Q: The target is the filamentation induced by cAMP protein Fic, from Pseudomonas: MGLVQVLNPTAVFCNDRERYYTMLSVADTGTTEGLEAWCIYVLKGVKDEIAKVDRLTDYAYLKHSILTPAVTFARQREWITKTEEAVLNKSITDRIVKSADLASVLPDLSGSQRTYLIKKLVSQGMLLPINEGARQYTIGFSNNYLMRGVIKGLREQGFIPQPLENP

The starting design is this minibinder: ESFEFDEELFEELEKALEAALDAGDERGFVVAVAAFLLELRSFDPRDDDPEYARAWERLEERLVRLILTFLARLIRRERR

This is the structural model for those sequences.
């Protein structure tokens, strides 16, 4: 309903100004054919943007293009240790992990060392219990060391806009 | 024209994003993000006006927060 009112044809094509002005001149002819060509051009732009954003709902894409790179980004800055990186990558791979599943990526840690590491990551928000008191976790990236890498990935993939250059 | 935000438009878009999140409407959220991005791109490029830069950054921050919330909820949902 409201989306038709909020869509601005100029916005769809700001980064291809030559083509935009060409299609605008076709619409300016005032013919039915010119107006139809303009509408098709605009609708294709809208469809393409929706399809791009829809990729975020594909966990395989989200994992590969956003989440794993964000963990690598935090590791490269030494905000997390190699051991913490292994735990976080396991949580991304499995999507929801049990504390017992993490033993496989922590072969050199005792049970008490593993419990401490998990508690640390939970306190930092990088692992989130799926329910209060649960022993199952997902990755968390809000207001913690992973957030910058997630935002960086979103920007690189085109989900956060960049200012346009002057023509 | 090229500098000023349509504040009502972006308020409506943000409300649509929030409503989609509250309803668990993934398709609606995707469409609303696409609309938000398309409208944000309609701003004229590069302006030395500090108010323009701050307005741009505020809209970006609002969109980012909503996307991060969506992703966090998406990850925690059981597959069907």
């Amino acid at each position: 309903m409201g989306l038709v009112q909020v869509l601005n044809p100029t916005a769809v094509f700001c980064n291809d100004r030559e083509r935009y002005y060409t299609m605008l001149s076709v619409a300016d002819t005032g013919t039915t054919e010119g107006l139809e060509a303009w509408c098709i051009y605009v609708l294709k732009g809208v469809k393409d943007e929706i399809a791009k954003v829809d990729r975020l709902t594909d966990y395989a894409y989200l994992k590969h293009s956003i989440l794993t790179p964000a963990v690598t980004f935090a590791r490269q800055r030494e905000w997390i240790t190699k051991t913490e990186e292994a735990v976080l990558n396991k949580s991304i791979t499995d999507r929801i992990v049990k504390s017992a599943d993490l033993a496989s990526v922590l072969p050199d840690l005792s049970g008490s060392q593993r419990t401490y590491l998990i508690k640390k990551l939970v306190s930092q928000g990088m692992l989130l219990p799926i329910n209060e008191g649960a022993r199952q976790y997902t990755i968390g990236f809000s207001n913690n060391y992973l957030m910058r890498g997630v935002i960086k990935g979103l920007r690189e993939q085109g989900f956060i806009p960049q200012p346009l250059e002057n023509p | 024209e090229s500098f000023e935000f349509d504040e009502e438009l972006f308020e409506e878009l943000e409300k649509a994003l929030e409503a989609a999140l509250d309803a668990g409407d993934e398709r609606g959220f995707v469409v609303a993000v696409a609309a938000f991005l398309l409208e944000l791109r309609s701003f004229d490029p590069r302006d030395d006006d500090p108010e323009y830069a701050r307005a741009w950054e505020r809209l970006e921050e609002r969109l980012v927060r909503l996307i991060l919330t969506f992703l966090a909820r998406l990850i925690r949902r059981e597959r069907r």

A: Every structure and every effect on binding described here comes from computation, not from experiment.

Q: Is predicted binding better after A34V and L37M, or not?

A: Not. It's worse. The binder's Met37 keeps leucine's contacts with the target's Phe159 and Pro161, and Val34 adds the target's Val53. But the binder's Val31 loses the target's Ile50, and its Leu38 loses Val46 and Glu49. Extra bulk may nudge the second helix away, though either change could be responsible.

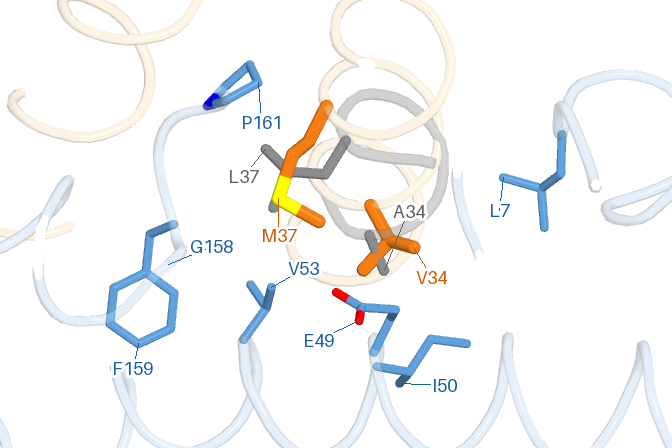
L37M and A34V, with old side chains in gray and new ones in orange, near the target's Glu49, Ile50, Val53, Phe159 and Pro161 in blue. Throughout, dashed lines are the polar contacts of just the one model drawn; the text follows the consensus of the predictions, so the two can differ.

Q: Do E12D and V33T do anything to predicted binding at all?

A: Not really, they're neutral. The binder's Glu12 only grazed the target's Val6, so shortening it gives up little. Threonine is shaped much like valine and still rests against the target's Val53.

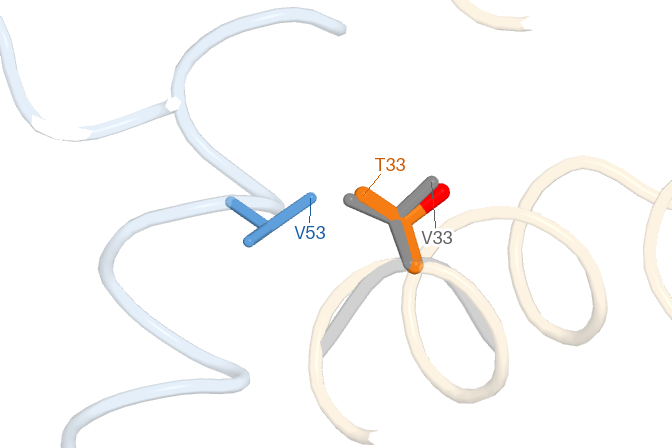
V33T beside the target's Val53.

Q: Is the variant with L40F, L63V, L68A and E78I a predicted upgrade over the best design so far?

A: No, it's a large downgrade, and the binder can't be placed reliably. Its Leu68 lay against the target's Phe141, Met147 and Val150, a hydrophobic patch that alanine probably can't fill. Its Leu40 also touched the target's Pro161, while the other two positions made only glancing contact. The blame can't be divided.

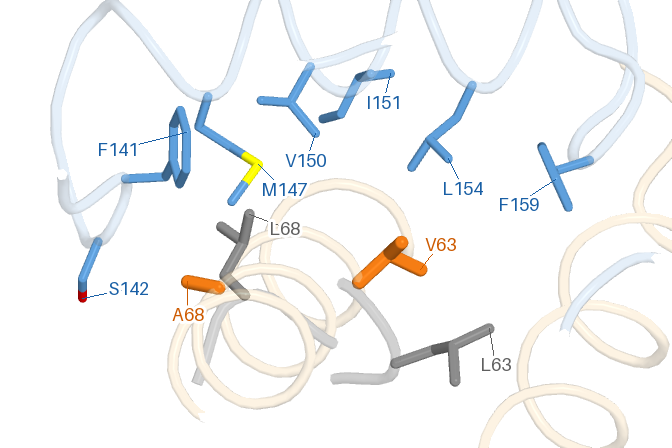
L68A and L63V near the target's Phe141, Met147, Val150 and Phe159.

Q: Is binding expected to be better after L37Y, P45T, I67V and R76L?

A: No, far worse, with no trustworthy model of the complex. Leucine can't reproduce the hydrogen bonds from the binder's Arg76 to the target's Thr138 and the backbone of Pro129 and Ile130. Tyrosine may crowd the target's Phe159 and Pro161, and valine offers less to its Leu154. Any of these could contribute.

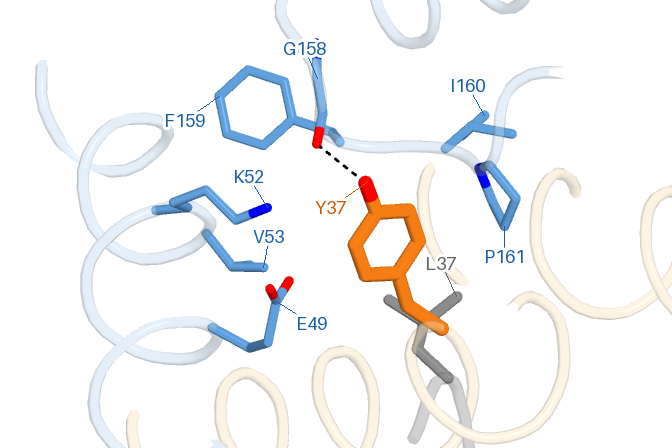
L37Y near the target's Phe159, Ile160 and Pro161.

Q: Do W56M and I67W do anything to modelled binding?

A: Not really, they're neutral. The binder's Trp67 keeps the target's Leu154, adds Val53, Leu56 and Phe159, and hydrogen bonds to the Phe159 backbone. Its Met56 holds only the target's Pro161, where tryptophan also covered Gln162 and Pro163. Gain and loss may cancel.

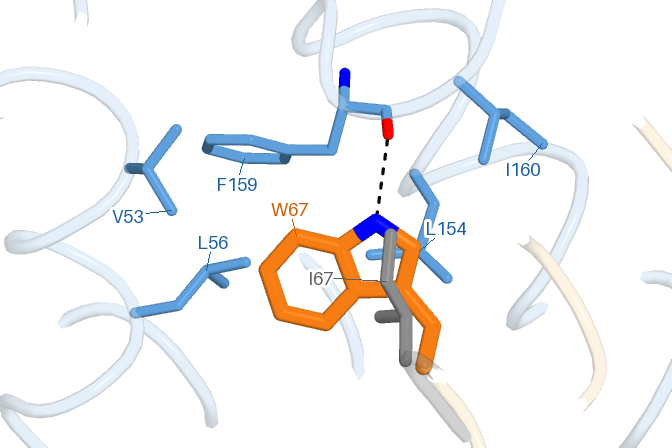
I67W among the target's Val53, Leu56, Leu154 and Phe159.

Q: Are L37Y and L71T a predicted upgrade?

A: No, a large downgrade, leaving the binder's position uncertain. Its Leu71 sat among the target's Leu56, Leu62, Phe141 and Leu154, a greasy pocket that small, polar threonine should suit poorly. But L37Y was also in an earlier variant that collapsed, so both changes are suspect.

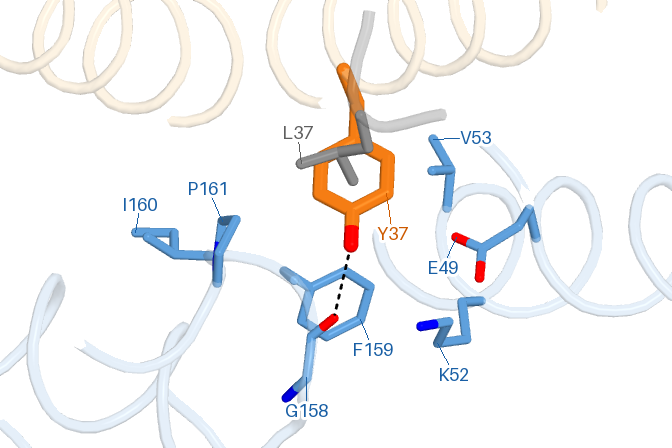
L37Y with the target's Val53, Phe159 and Pro161.

Q: Is predicted binding better after L9M and P45I, or not?

A: Not better; unchanged. The binder's Met9 only brushes the target's Val6, which leucine lay against. Its Ile45 reaches the target's Pro163 from a loop position that had no steady contact, but its Trp56 loses that same proline. It looks like an even trade.

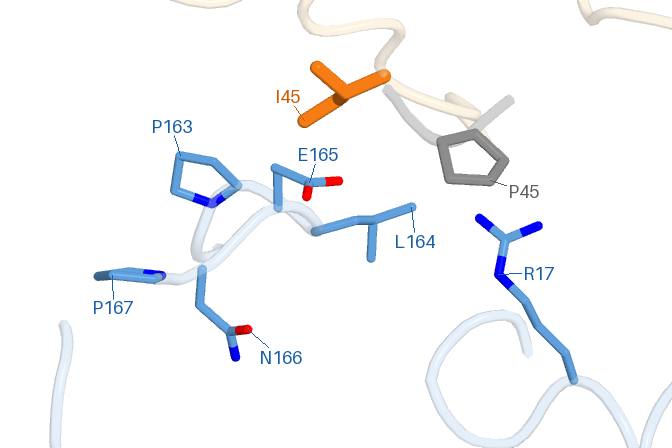
P45I near the target's Pro163 and Leu164.

Q: Do A32G and I67H do anything to predicted binding?

A: Yes, they weaken it greatly. The binder's His67 keeps the target's Leu154 and adds Phe159, including a backbone hydrogen bond, while its Leu9 and Glu39 lose contacts with the target's Val6 and Leu7. Those losses also occurred in the neutral variant with I67W, so they explain little. Burying a polar ring may be costly, or glycine may loosen the second helix.

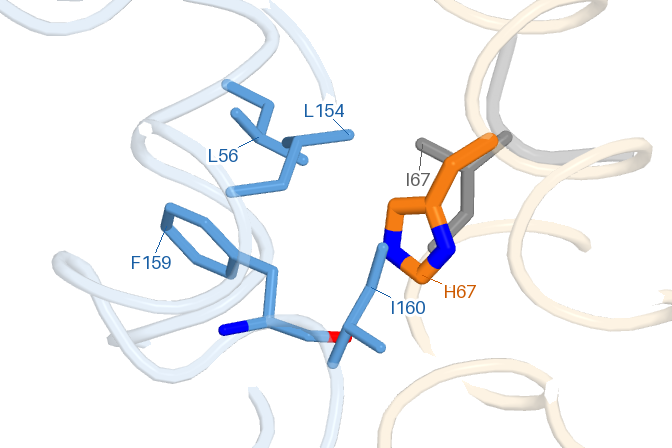
I67H beside the target's Leu154 and Phe159.

Q: Are E39K, L63E, L68F and I75V a predicted upgrade?

A: No, a large downgrade, with no dependable placement. The binder's Ile75 nestled against the target's Leu62, Leu67, Thr138 and Phe141, and valine may leave a gap there. Its Phe68 may overfill leucine's place, Glu63 brings charge near the target's Phe159, and Lys39 replaces a glutamate that hydrogen bonded to the target's backbone at Leu7 and Asn8. No single cause stands out.

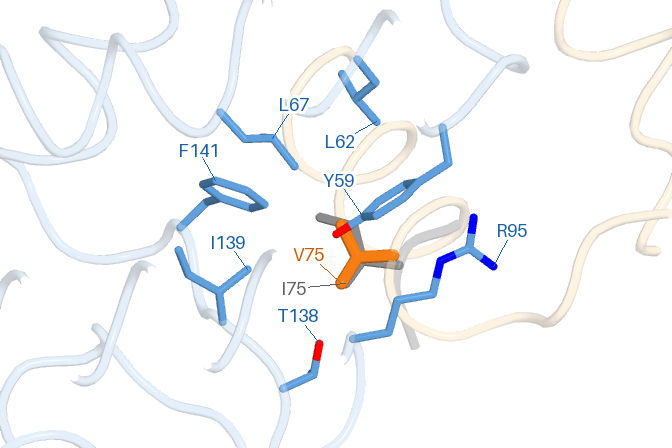
I75V among the target's Leu62, Leu67, Thr138 and Phe141.

Q: Is modelled binding better after L9Y, A53I, E57N and E60N, or not?

A: Better, yes, and all four carry forward in the best design so far. The binder's third helix now grips the target's C-terminal tail. Ile53 meets that tail at Leu164, Asn166 and Pro167, where alanine made no steady contact. The binder's Asn57 and Asn60 hydrogen bond to the target's backbone at Leu164 and Pro161, respectively, a job that suits their amide groups.

These gains seem to outweigh losing Glu60's salt bridge to the target's Arg155, along with the contacts from binder positions 9 and 39 to the target's N-terminal stretch. The credit belongs to the group.

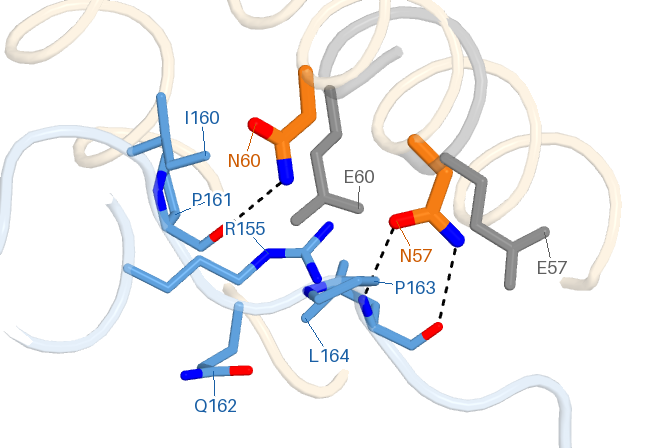
E60N and E57N near the target's Arg155, Pro161 and Leu164.

Q: Do W56Y, N57V, L68Q and R79E do anything to predicted binding?

A: Yes, they weaken it greatly, and the binder shifts. Its Tyr56 and Val57 lose hold of the target's tail. Its Gln68 hydrogen bonds to the target's Phe141 backbone and keeps Met147, but gives up leucine's packing with Phe141 and Ile151. The binder's Glu79 gains a salt bridge to the target's Arg95, apparently too little to compensate.

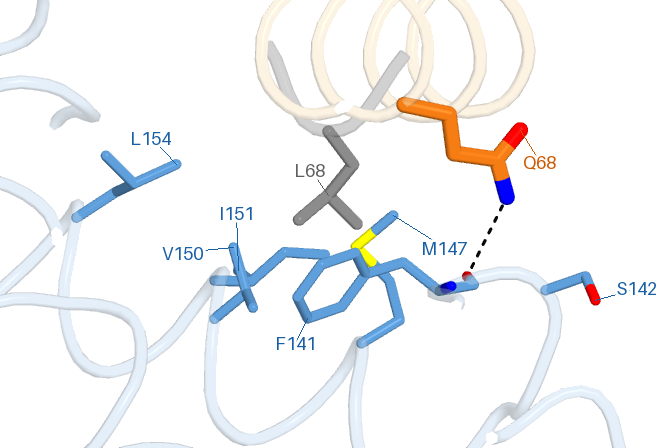
L68Q near the target's Phe141, Met147 and Ile151.

Q: Are E1M and V33H a predicted upgrade over the best design so far?

A: Yes, they're an upgrade, and both carry forward. The binder's His33 keeps valine's contact with the target's Val53 and adds a hydrogen bond to the Phe159 backbone, while its Leu37 gains the target's Ile160. Position 1 has no steady contact before or after, so histidine is the likelier cause, though it isn't tried alone.

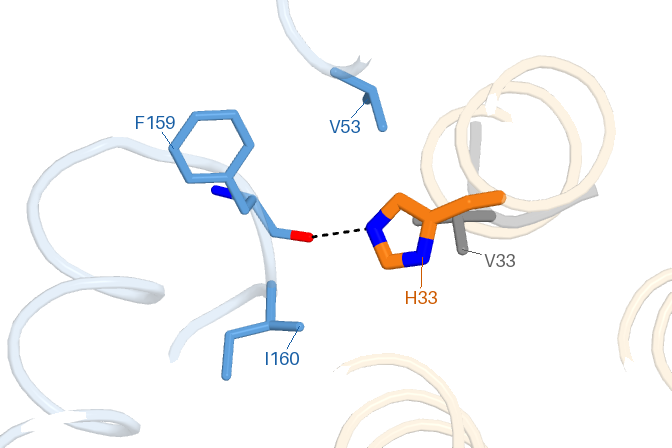
V33H beside the target's Val53, Phe159 and Ile160.

Q: Is predicted binding better after L38M and V64I, or not?

A: Not better; unchanged. The binder's Met38 keeps the target's Glu49 and trades Val46 for Ala11 and Val12. Its Ile64 touches the target's Ile151 and Ile160 just as valine did. Both sites seem to accept a similar hydrophobic side chain.

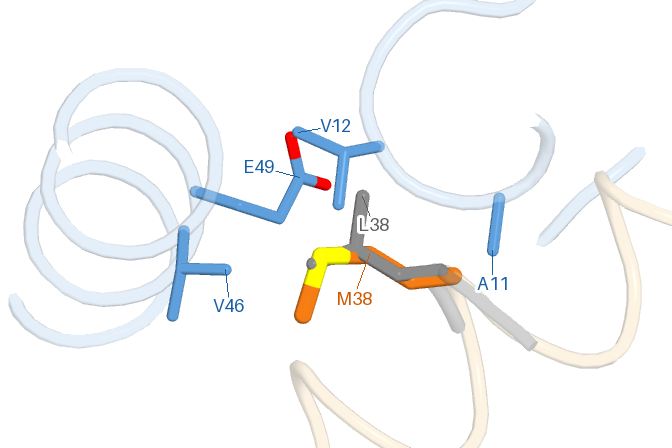
L38M among the target's Ala11, Val12, Val46 and Glu49.

Q: Do R27N, A34G, E39D and R76E do anything to computed binding?

A: Yes, they weaken it greatly. The binder's Asn27 loses arginine's salt bridge to the target's Asp54, and its Glu76 loses the hydrogen bonds to the target's Pro129, Ile130 and Thr138. Its Gly34 gives up alanine's snug fit against the target's Glu49 and Ile50. The losses probably add up, and a new contact from the binder's Asp39 to the target's Ala11 doesn't offset them.

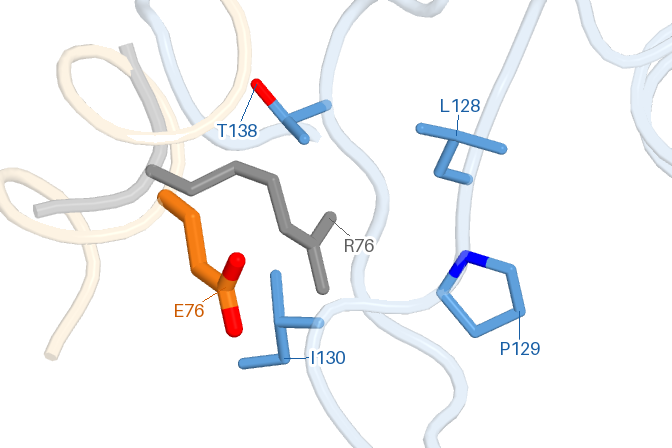
R76E near the target's Pro129, Ile130 and Thr138.

Q: Are V30A, A34Y, N60D and L74A a predicted upgrade?

A: No, a large downgrade, and the binder moves. Its Ala30 loses the target's Ile50 and Asp54, and its Ala74 loses Thr57. Its Tyr34 hydrogen bonds to the target's Glu49 but leaves Ile50, perhaps because the ring is too big for alanine's place. Its Asp60 swaps the hydrogen bond to the target's Pro161 backbone for a salt bridge with Arg155.

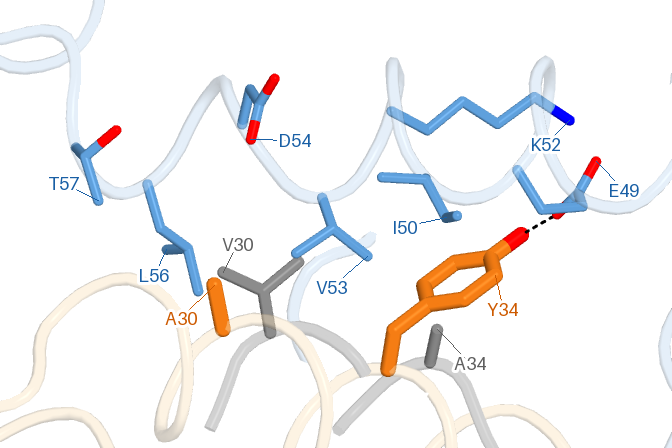
A34Y and V30A near the target's Glu49, Ile50, Val53 and Asp54.

Q: Is predicted binding better after V64I and L74Q, or not?

A: Not better; unchanged. The binder's Ile64 again keeps valine's contacts. Its Gln74 loses the target's Thr57 but retains the backbone hydrogen bond to Arg95, and its Glu26 picks up Thr57. Leucine therefore seems dispensable at position 74.

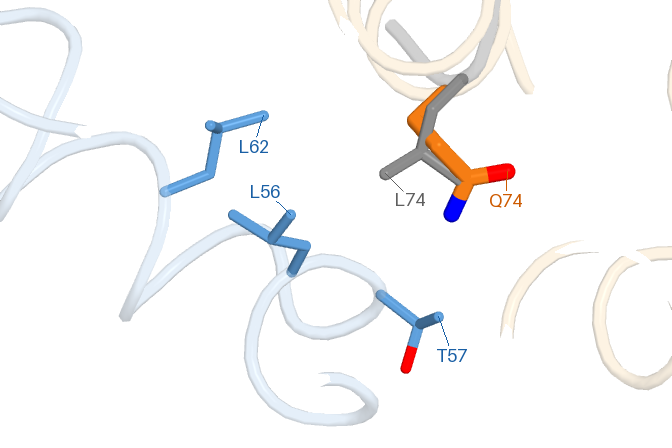
L74Q near the target's Leu56, Thr57 and Leu62.

Q: Do A16E and A72Q do anything to predicted binding?

A: Not really, they're neutral. The binder's Glu16 merely skims the target's Val6. Its Gln72 hydrogen bonds to the target's backbone at Ile139 and Phe141, where alanine hardly reached, while its Val30 loses the target's Ile50. The new bonds may only repay the cost of displacing water.

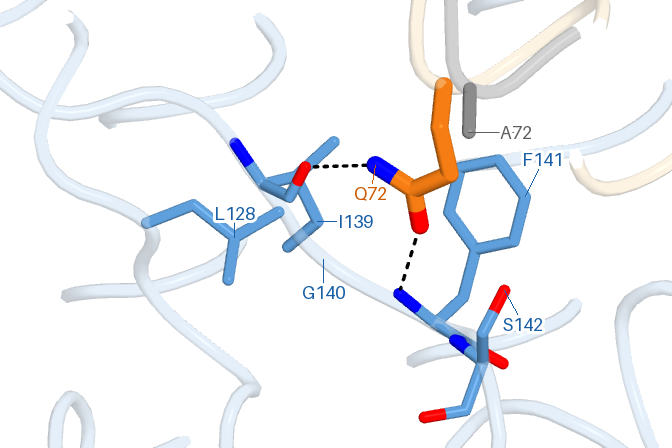
A72Q beside the target's Ile139, Gly140 and Phe141.

Q: Are E12K, L13V, N60D and F70L a predicted upgrade?

A: No, a large downgrade. Binder positions 12 and 13 have no steady target contact either way. The binder's Leu70 loses phenylalanine's contact with the target's Thr57, and its Asp60 again pairs with the target's Arg155 instead of bonding to the Pro161 backbone. A charged aspartate can't donate that hydrogen bond, which may contribute to both losses involving N60D.

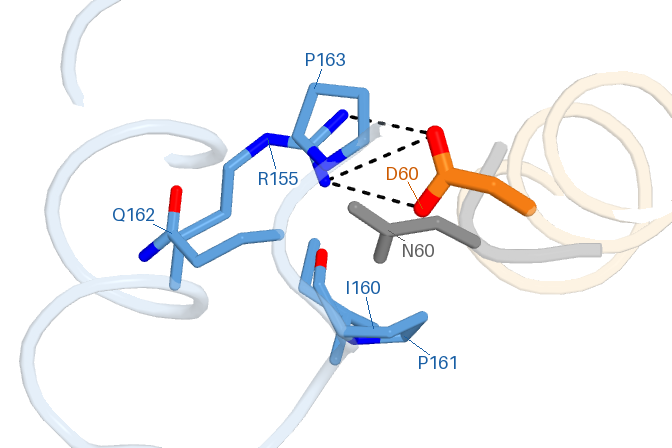
N60D near the target's Arg155 and Pro161.

Q: Which design comes out best overall?

A: The one carrying E1M, L9Y, V33H, A53I, E57N and E60N. It is predicted to bind far better than the start, with a confidently modelled interface.

Its sequence is: MSFEFDEEYFEELEKALEAALDAGDERGFVVAHAAFLLELRSFDPRDDDPEYIRAWNRLNERLVRLILTFLARLIRRERR

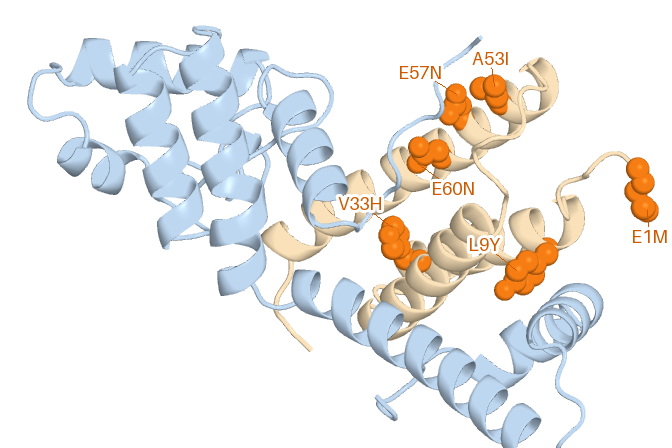
The final complex, with the target in pale blue, the binder in pale orange and side chains that differ from the start as orange spheres.

Q: What does this target want from a binder?

A: The predictions favor a hydrophobic core on the binder's third helix, with Leu68, Leu71 and Ile75 around the target's Phe141 and neighboring nonpolar residues. On the second helix they favor Val30 and a small Ala34 against the target's Ile50, and Leu37 against its Phe159 and Pro161.

Around that core, they favor hydrogen bonds to the target's backbone from the binder's His33, Asn57, Asn60 and Arg76, with its Ile53 and Trp56 covering the target's tail. The binder's Arg27 and Arg41 complement the target's Asp54 and Glu49. Binder positions 38, 64 and 74 allow some latitude.

The predictions argue against small or polar replacements at binder positions 68 and 71, tyrosine at 37, anything but alanine among the residues tried at 34, aspartate at 60, and losing Arg76. Each of those changes came with others, so the warnings are inferences, and an added contact alone is no promise of better predicted binding.